Substitutions in a nanobody against an Enterococcus DUF771 domain-containing protein

The target, a DUF771 domain-containing protein from Enterococcus: MTQLIESKISIKIPSNLILIEKAKVLELENQSLIGQTWNAKDVTNRLGGKDIRDWKLVFYKHREEVDIKNGGFVKFPTRKGMPWKFHAKMTAHFIDNHWKEFMETKDRF

The starting nanobody, numbered sequentially along its chain: QLQLVESGGGLVQAGGSMRLSCAASRNLDFFIMGWHRQAPGKQRELVAKIDDDGSYYADSVKGRFTISRDNTKNTVYLQMNSLKVEDTAVYYCAALEYKTGKTYWGQGTQVTVSS

Predicted starting complex, target first:
Amino acid sequence: MTQLIESKISIKIPSNLILIEKAKVLELENQSLIGQTWNAKDVTNRLGGKDIRDWKLVFYKHREEVDIKNGGFVKFPTRKGMPWKFHAKMTAHFIDNHWKEFMETKDRF
Amino acid sequence: QLQLVESGGGLVQAGGSMRLSCAASRNLDFFIMGWHRQAPGKQRELVAKIDDDGSYYADSVKGRFTISRDNTKNTVYLQMNSLKVEDTAVYYCAALEYKTGKTYWGQGTQVTVSS
């Protein structure tokens, strides 16, 4: 025979933590950028509608780092009509890390 | 460092055609290439530019001018058709270096369109 003792306890959740349902965690993970591929329109939208002529210069400037051929996250067009493709999560991080450069770069050519 | 040398300019009658060439001292893959022009008493203006994505043209030349490039010869061309007197200008080859944002200019070639 198992004896059972019951009591009521209160547990305070520290202000830097929350209790969250496991299902909600999975839902938030599915809404993340993980596994998404961005096109040029997605990058334009992420940059608040900034012109492609301007923001593409930043990616071209950093091509050695960001080109997928060098282990990066951007598939550059290599001929007319070829689409841009971007790893969404890595590109979002790159934009955040270079936000000032993106805002200051304009195609004045 | 990049050197640009234009050729092909001269005198042509209105309605005629002319092709400008710009020889670059280096591979074009590192640059956006373009043609600008400056008419007497006016500011220099973009005529056309070309990169890996495509070509862009000023409204005043759309349908009449075609920019192209030959990467094996490091050369950019401007084919100018249906020329008008208002196309008279000094035409400059230009290159924007992606890595530095620096612009390089040729010395220019005169194009004169007579009526």

All structures and changes in binding were computed, and none was measured.

1. Changing the binder's lysine 49 to isoleucine and alanine 94 to leucine had a large negative predicted effect. In the starting design, which served as the template, both residues lay against target Phe109, and Lys49 formed a salt bridge with target Asp107. The candidate could not be placed reliably, so lost charge pairing and crowding were only possible explanations.

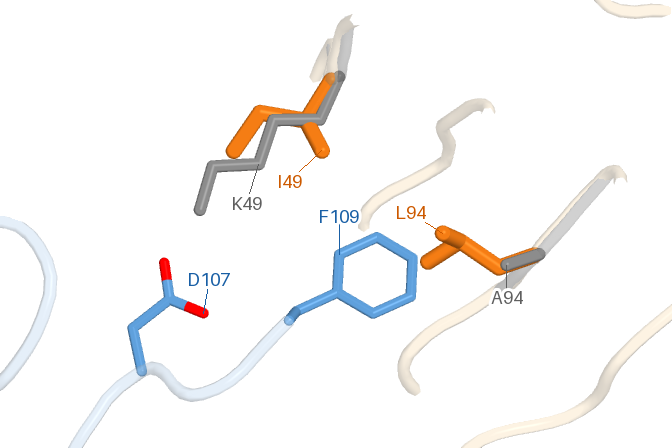
Lysine 49 to isoleucine and alanine 94 to leucine, overlaid on the template's pose, with old side chains gray, new ones orange and target Asp107 and Phe109 blue. Dashes in these pictures mark polar contacts in a single prediction; the text goes by what most predictions agree on, which may be fewer bonds.

2. With aspartate 52 changed to threonine and aspartate 53 to serine, both in CDR2, the candidate came out ahead in the prediction. It gave up salt bridges to target Arg63 and Lys56 and a backbone hydrogen bond to target Lys80. In exchange, Thr52 hydrogen-bonded to the target's Tyr60 and Pro77 backbone and rested against its Thr78. Ser53 hydrogen-bonded to target Lys56 and, through its own backbone, to target Tyr60, nestling among the target's Tyr60, Pro77 and Trp84. Small neutral hydroxyl groups appeared to suit this partly aromatic surface, though neither substitution could be credited alone. The candidate became the template.

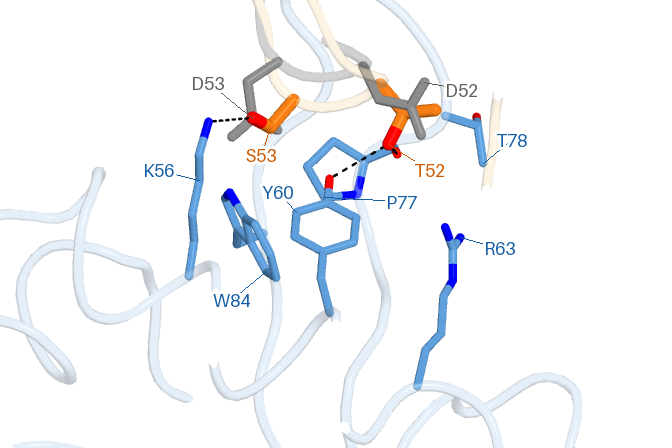
Aspartate 52 to threonine and aspartate 53 to serine, with target Lys56, Tyr60, Arg63, Pro77, Thr78 and Trp84.

3. Tyrosine 98 to leucine, in CDR3, came out behind in the prediction. The tyrosine had lain across Leu57 and Tyr60 on a target helix, whereas leucine reached only Tyr60. Binder Ser53 also lost its backbone hydrogen bond, and new contacts between binder Tyr56 and target Arg53 evidently did not compensate.

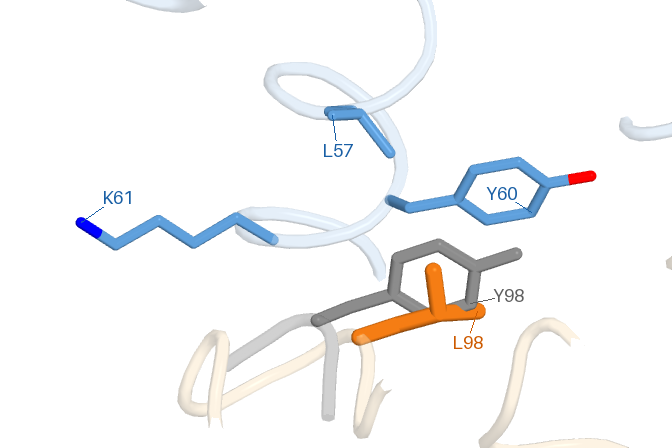
Tyrosine 98 to leucine, with target Leu57, Tyr60 and Lys61.

4. Glycine 34 to valine with tyrosine 98 to methionine fell far behind in the prediction. Gly34, in CDR1, had grazed target Phe109, so there may have been little room for a side chain, and methionine removed the ring that had covered target Leu57 and Tyr60. No dependable structure emerged to test either idea.

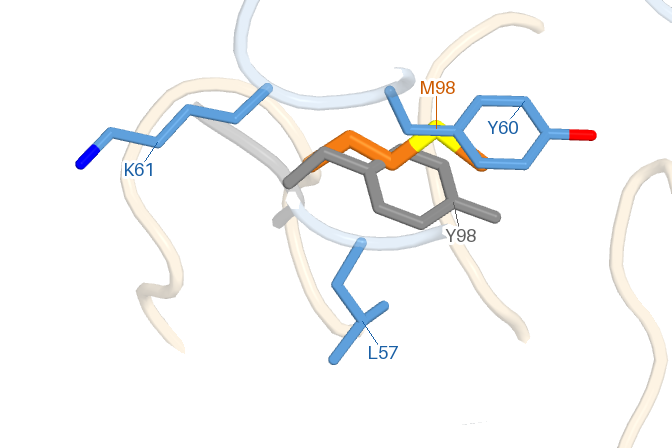
Tyrosine 98 to methionine, overlaid on the template's pose, with target Leu57, Tyr60 and Lys61.

5. For methionine 33 to valine with lysine 49 to valine, the predicted effect was strongly negative. Met33 had only brushed the target, but Lys49 had paired with its Asp107, leaned on its Phe109 and hydrogen-bonded to that residue's backbone. A valine side chain can form neither polar bond, making position 49 the likelier cause, although the candidate's placement was uncertain.

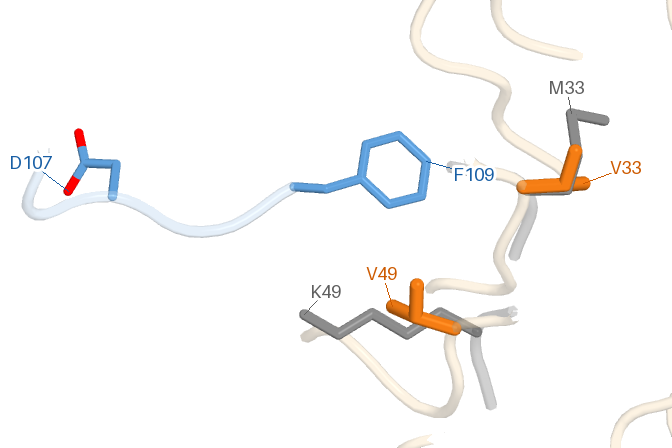
Methionine 33 to valine and lysine 49 to valine, with target Asp107 and Phe109.

6. The CDR1 substitutions isoleucine 32 to valine and glycine 34 to tyrosine put the candidate far behind in the prediction. The first shortened a side chain that had touched target Phe109, and the second added a large ring nearby. That ring may have taken the space Phe109 needed, but the modelled complex was too uncertain to show it.

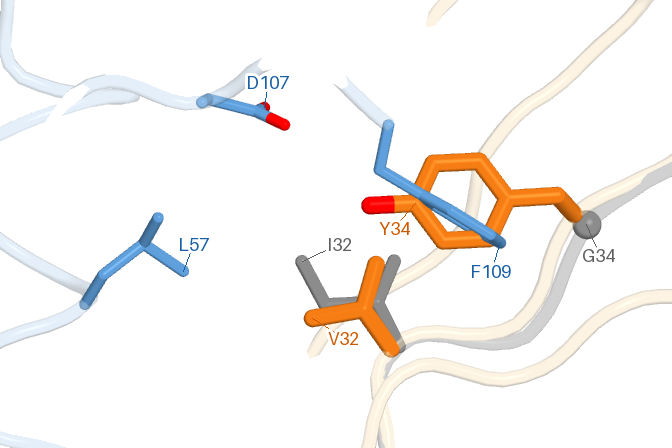
Isoleucine 32 to valine and glycine 34 to tyrosine, overlaid on the template's pose, with target Leu57, Asp107 and Phe109.

7. Alanine 94 to phenylalanine and leucine 96 to phenylalanine together had a large negative predicted effect. Both original CDR3 residues had helped cradle target Phe109, and the candidate found no convincing binding position. The added rings may have overfilled the hollow, with the greater increase in size at position 94.

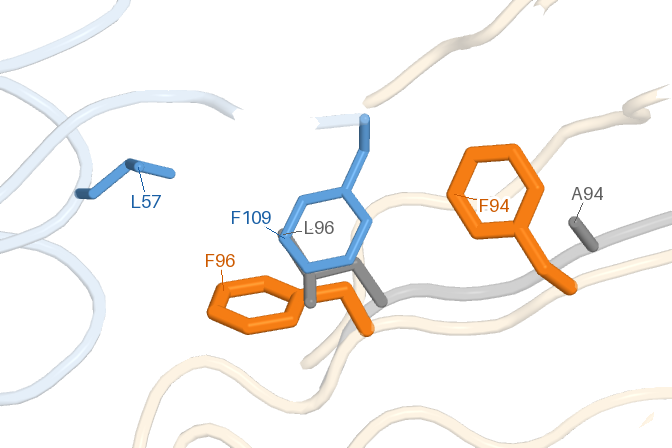
Alanine 94 to phenylalanine and leucine 96 to phenylalanine, with target Leu57 and Phe109.

8. The candidate carrying aspartate 29 to tyrosine, in CDR1, came out behind in the prediction. Asp29 had scarcely reached target Arg63, whereas the tyrosine lay against it and hydrogen-bonded to the target's Arg63, Asp67 and Lys69. These richer contacts did not explain the result.

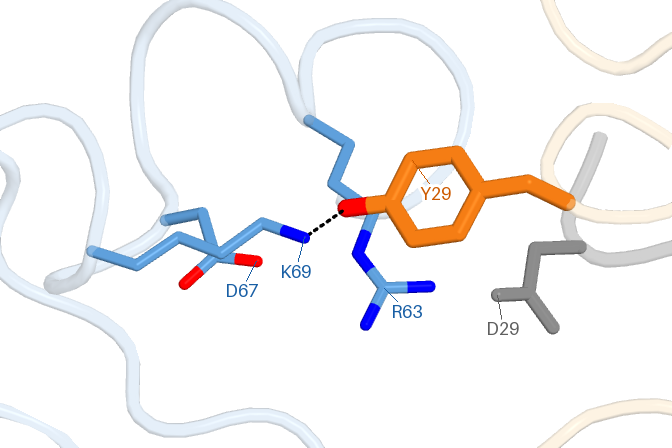
Aspartate 29 to tyrosine, with target Arg63, Asp67 and Lys69.

9. Threonine 52 to methionine with alanine 95 to tryptophan gave a strongly negative predicted effect. Methionine touched target Pro77 and Thr78 but lost the threonine's hydrogen bonds to the target's Tyr60 and Pro77 backbone. Binder position 95 stayed at the margin of target Phe109. The missing hydroxyl was a plausible cause, although the bulky tryptophan might also have strained the nanobody itself.

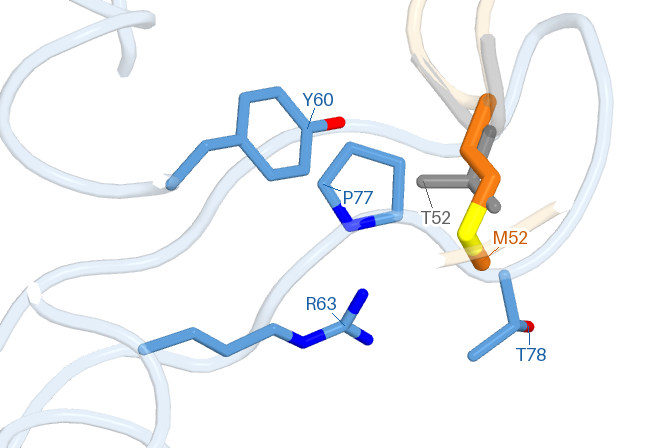
Threonine 52 to methionine, with target Tyr60, Arg63, Pro77 and Thr78.

10. When aspartate 51 was changed to glutamate and tyrosine 98 to arginine, the candidate came out far behind in the prediction. Lengthening Asp51 could have disturbed its salt bridge with target Lys56, while arginine brought a charge to where a ring had met target Leu57 and Tyr60. Without a trustworthy structure, both explanations remained conjecture.

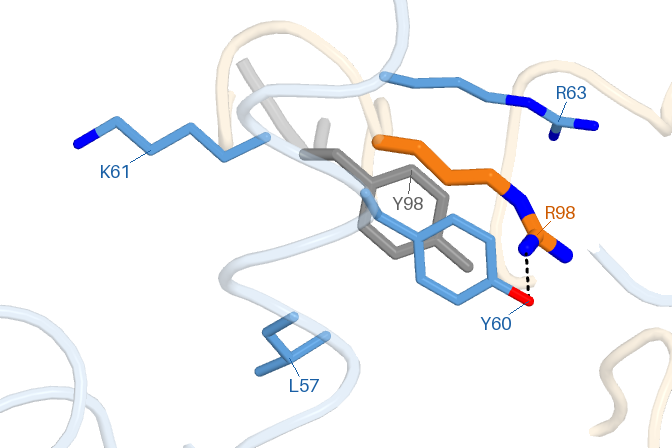
Tyrosine 98 to arginine, with target Leu57, Tyr60, Lys61 and Arg63.

11. The predicted effect of methionine 33 to isoleucine with serine 53 to tyrosine was large and negative. Position 33 remained peripheral. Tyr53 reached target Ile52 and Trp84 but lacked the serine's hydrogen bonds, and binder Thr52 lost its bond to the backbone of target Pro77. The ring seemed to disrupt the close fit of CDR2, despite new contacts from binder Phe30 and His36 to target Arg63 and Phe109, respectively.

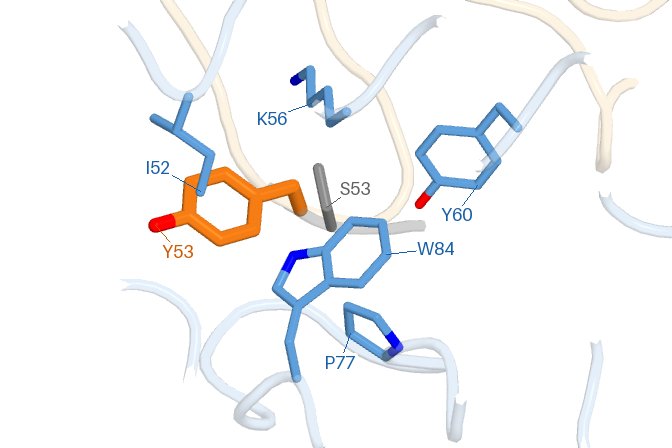
Serine 53 to tyrosine, with target Ile52, Lys56, Tyr60, Pro77 and Trp84.

12. Leucine 96 to tyrosine had a positive predicted effect. Old and new side chains both rested against target Phe109, and binder Tyr56 gained a contact with target Arg53. An aromatic ring may have offered Phe109 a broader surface, which also cast suspicion on position 94 in candidate 7. Tyr96 joined Thr52 and Ser53 in the template.

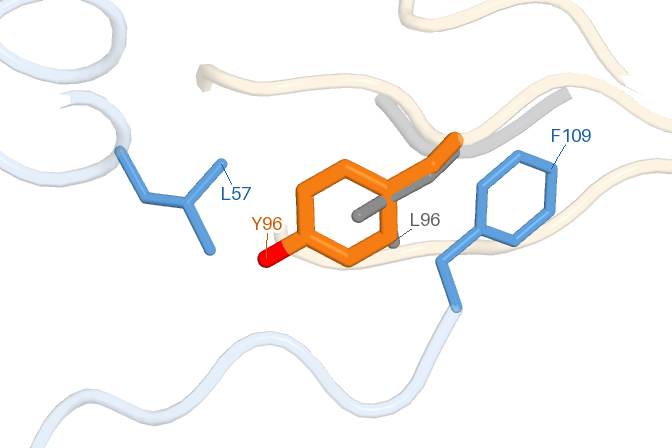
Leucine 96 to tyrosine, with target Leu57 and Phe109.

13. Serine 53 to tyrosine, combined with lysine 99 to tyrosine, came out far behind in the prediction. In this template Ser53 had hydrogen-bonded to target Lys56 and touched target Trp84, while Lys99 had merely skirted the target's Lys61 and Glu64. The candidate had no reliable placement, but the result agreed with candidate 11 in suggesting that position 53 suited a small residue.

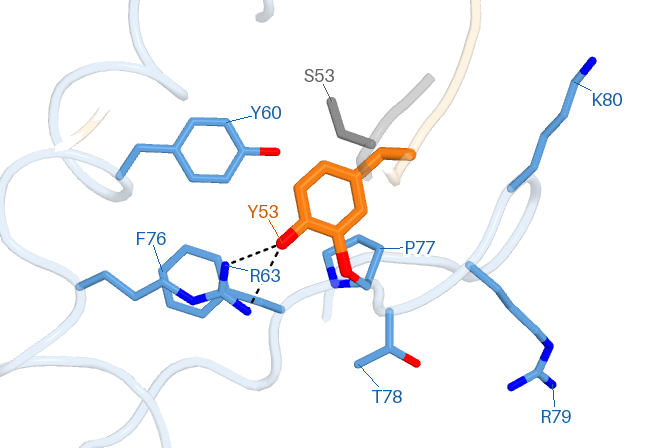
Serine 53 to tyrosine, with target Tyr60, Arg63 and Phe76 through Lys80.

14. Changing threonine 52 to aspartate and tyrosine 98 to glutamate had a strongly negative predicted effect. Carboxylates replaced a hydrogen-bonding hydroxyl and an aromatic ring, both of which had engaged target Tyr60. The new contacts could not be established, but the target's nearby lysines and arginines were apparently not enough to make this acidic pair useful.

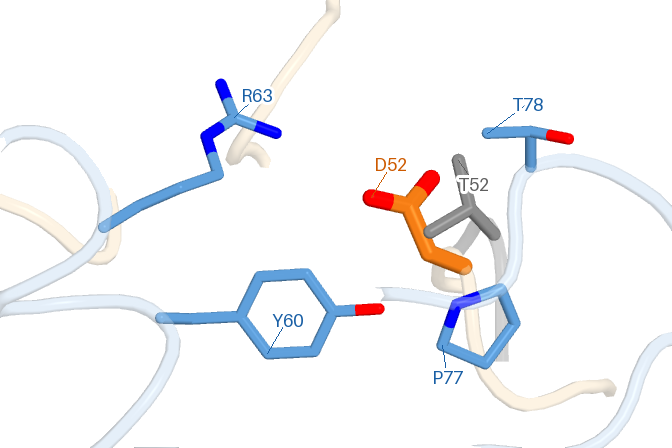
Threonine 52 to aspartate, overlaid on the template's pose, with target Tyr60, Arg63, Pro77 and Thr78.

15. Lysine 49 to valine with tyrosine 98 to tryptophan left the candidate far behind in the prediction. No credible complex was obtained. The binder had again lost its partner for target Asp107, so whether tryptophan alone could have covered target Leu57 and Tyr60 remained open.

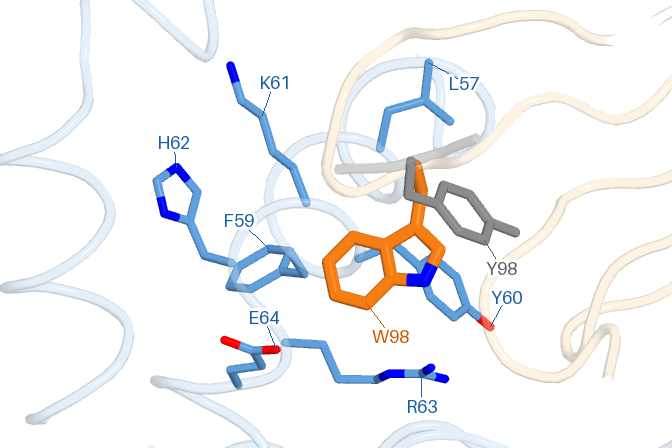
Tyrosine 98 to tryptophan, overlaid on the template's pose, with target Leu57 and Phe59 through Glu64.

16. Isoleucine 32 to leucine with tyrosine 56 to phenylalanine came out ahead in the prediction. Leu32 still lay against target Phe109, and Phe56, in CDR2, still lay against target Arg53. The unchanged partners left the gain unexplained, though the shifted branch or the removed hydroxyl may have refined the fit. Both substitutions entered the template.

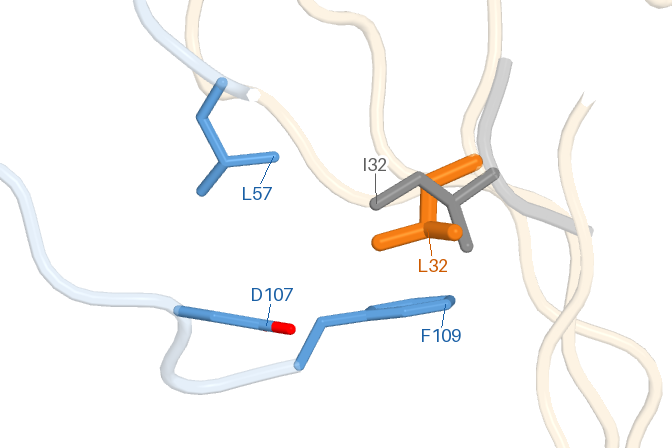
Isoleucine 32 to leucine, with target Leu57, Asp107 and Phe109.

17. For tyrosine 98 to leucine with threonine 103 to phenylalanine, the predicted effect was large and negative. Thr103 had bordered target Phe109, where a ring might have caused crowding, and Leu98 had already fallen short of target Leu57 in candidate 3. The binding position was uncertain, and these effects could not be separated.

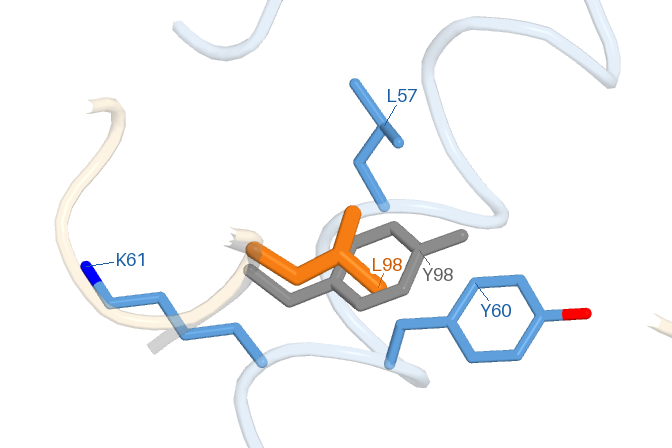
Tyrosine 98 to leucine, with target Leu57, Tyr60 and Lys61.

18. Tyrosine 98 to leucine, made alone in the current template, came out far behind in the prediction. Leucine again kept contact with target Tyr60 but not Leu57, and binder Ser53 no longer nestled against that tyrosine. Position 103 was therefore not needed to explain a large loss in candidate 17. The repeated disturbance at Ser53 suggested that Tyr98 also helped seat CDR2.

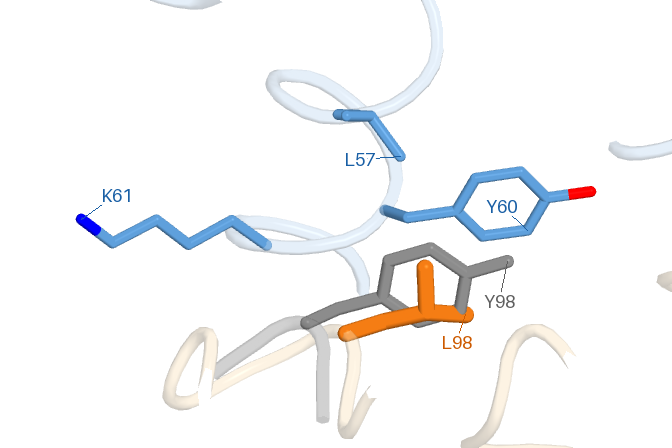
Tyrosine 98 to leucine, beside target Leu57, Tyr60 and Lys61.

Candidate 16 was the best of the series and came out far ahead of the starting design in the prediction, with a confidently modelled interface. It carried isoleucine 32 to leucine, aspartate 52 to threonine, aspartate 53 to serine, tyrosine 56 to phenylalanine and leucine 96 to tyrosine.

Its sequence: QLQLVESGGGLVQAGGSMRLSCAASRNLDFFLMGWHRQAPGKQRELVAKIDTSGSFYADSVKGRFTISRDNTKNTVYLQMNSLKVEDTAVYYCAAYEYKTGKTYWGQGTQVTVSS

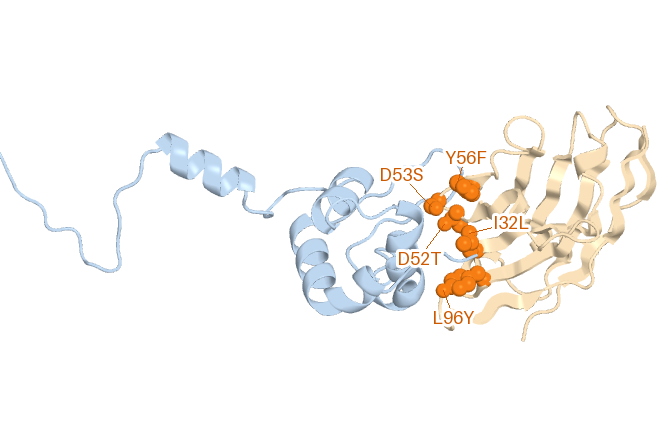
The final complex, with the target pale blue, the binder pale orange and the side chains that differ from the start as orange spheres.

The predictions favored a binder that enclosed target Phe109 with Leu32, His36, Lys49, Ala94, Tyr96 and Thr103, with Lys49 also pairing with target Asp107. Tyrosine at 96 was the only substitution to give a predicted gain on its own. Every candidate that removed Lys49 or enlarged binder position 34, 94, 95 or 103 fell far behind, although each carried a second substitution.

Along the target's helical surface and adjoining loop, the predictions favored small hydroxyl-bearing side chains at binder positions 52 and 53, and a tyrosine at 98 spanning target Leu57 and Tyr60. The best design also set Phe56 against target Arg53 and kept salt bridges from Asp51 to target Lys56 and from Lys99 to target Glu64. The clearest things to avoid were leucine at binder position 98 and tyrosine at 29, each tested alone, followed by bulky or acidic residues at 52 and 53. Close fit appeared to matter more to predicted binding than additional salt bridges or hydrogen bonds at the rim.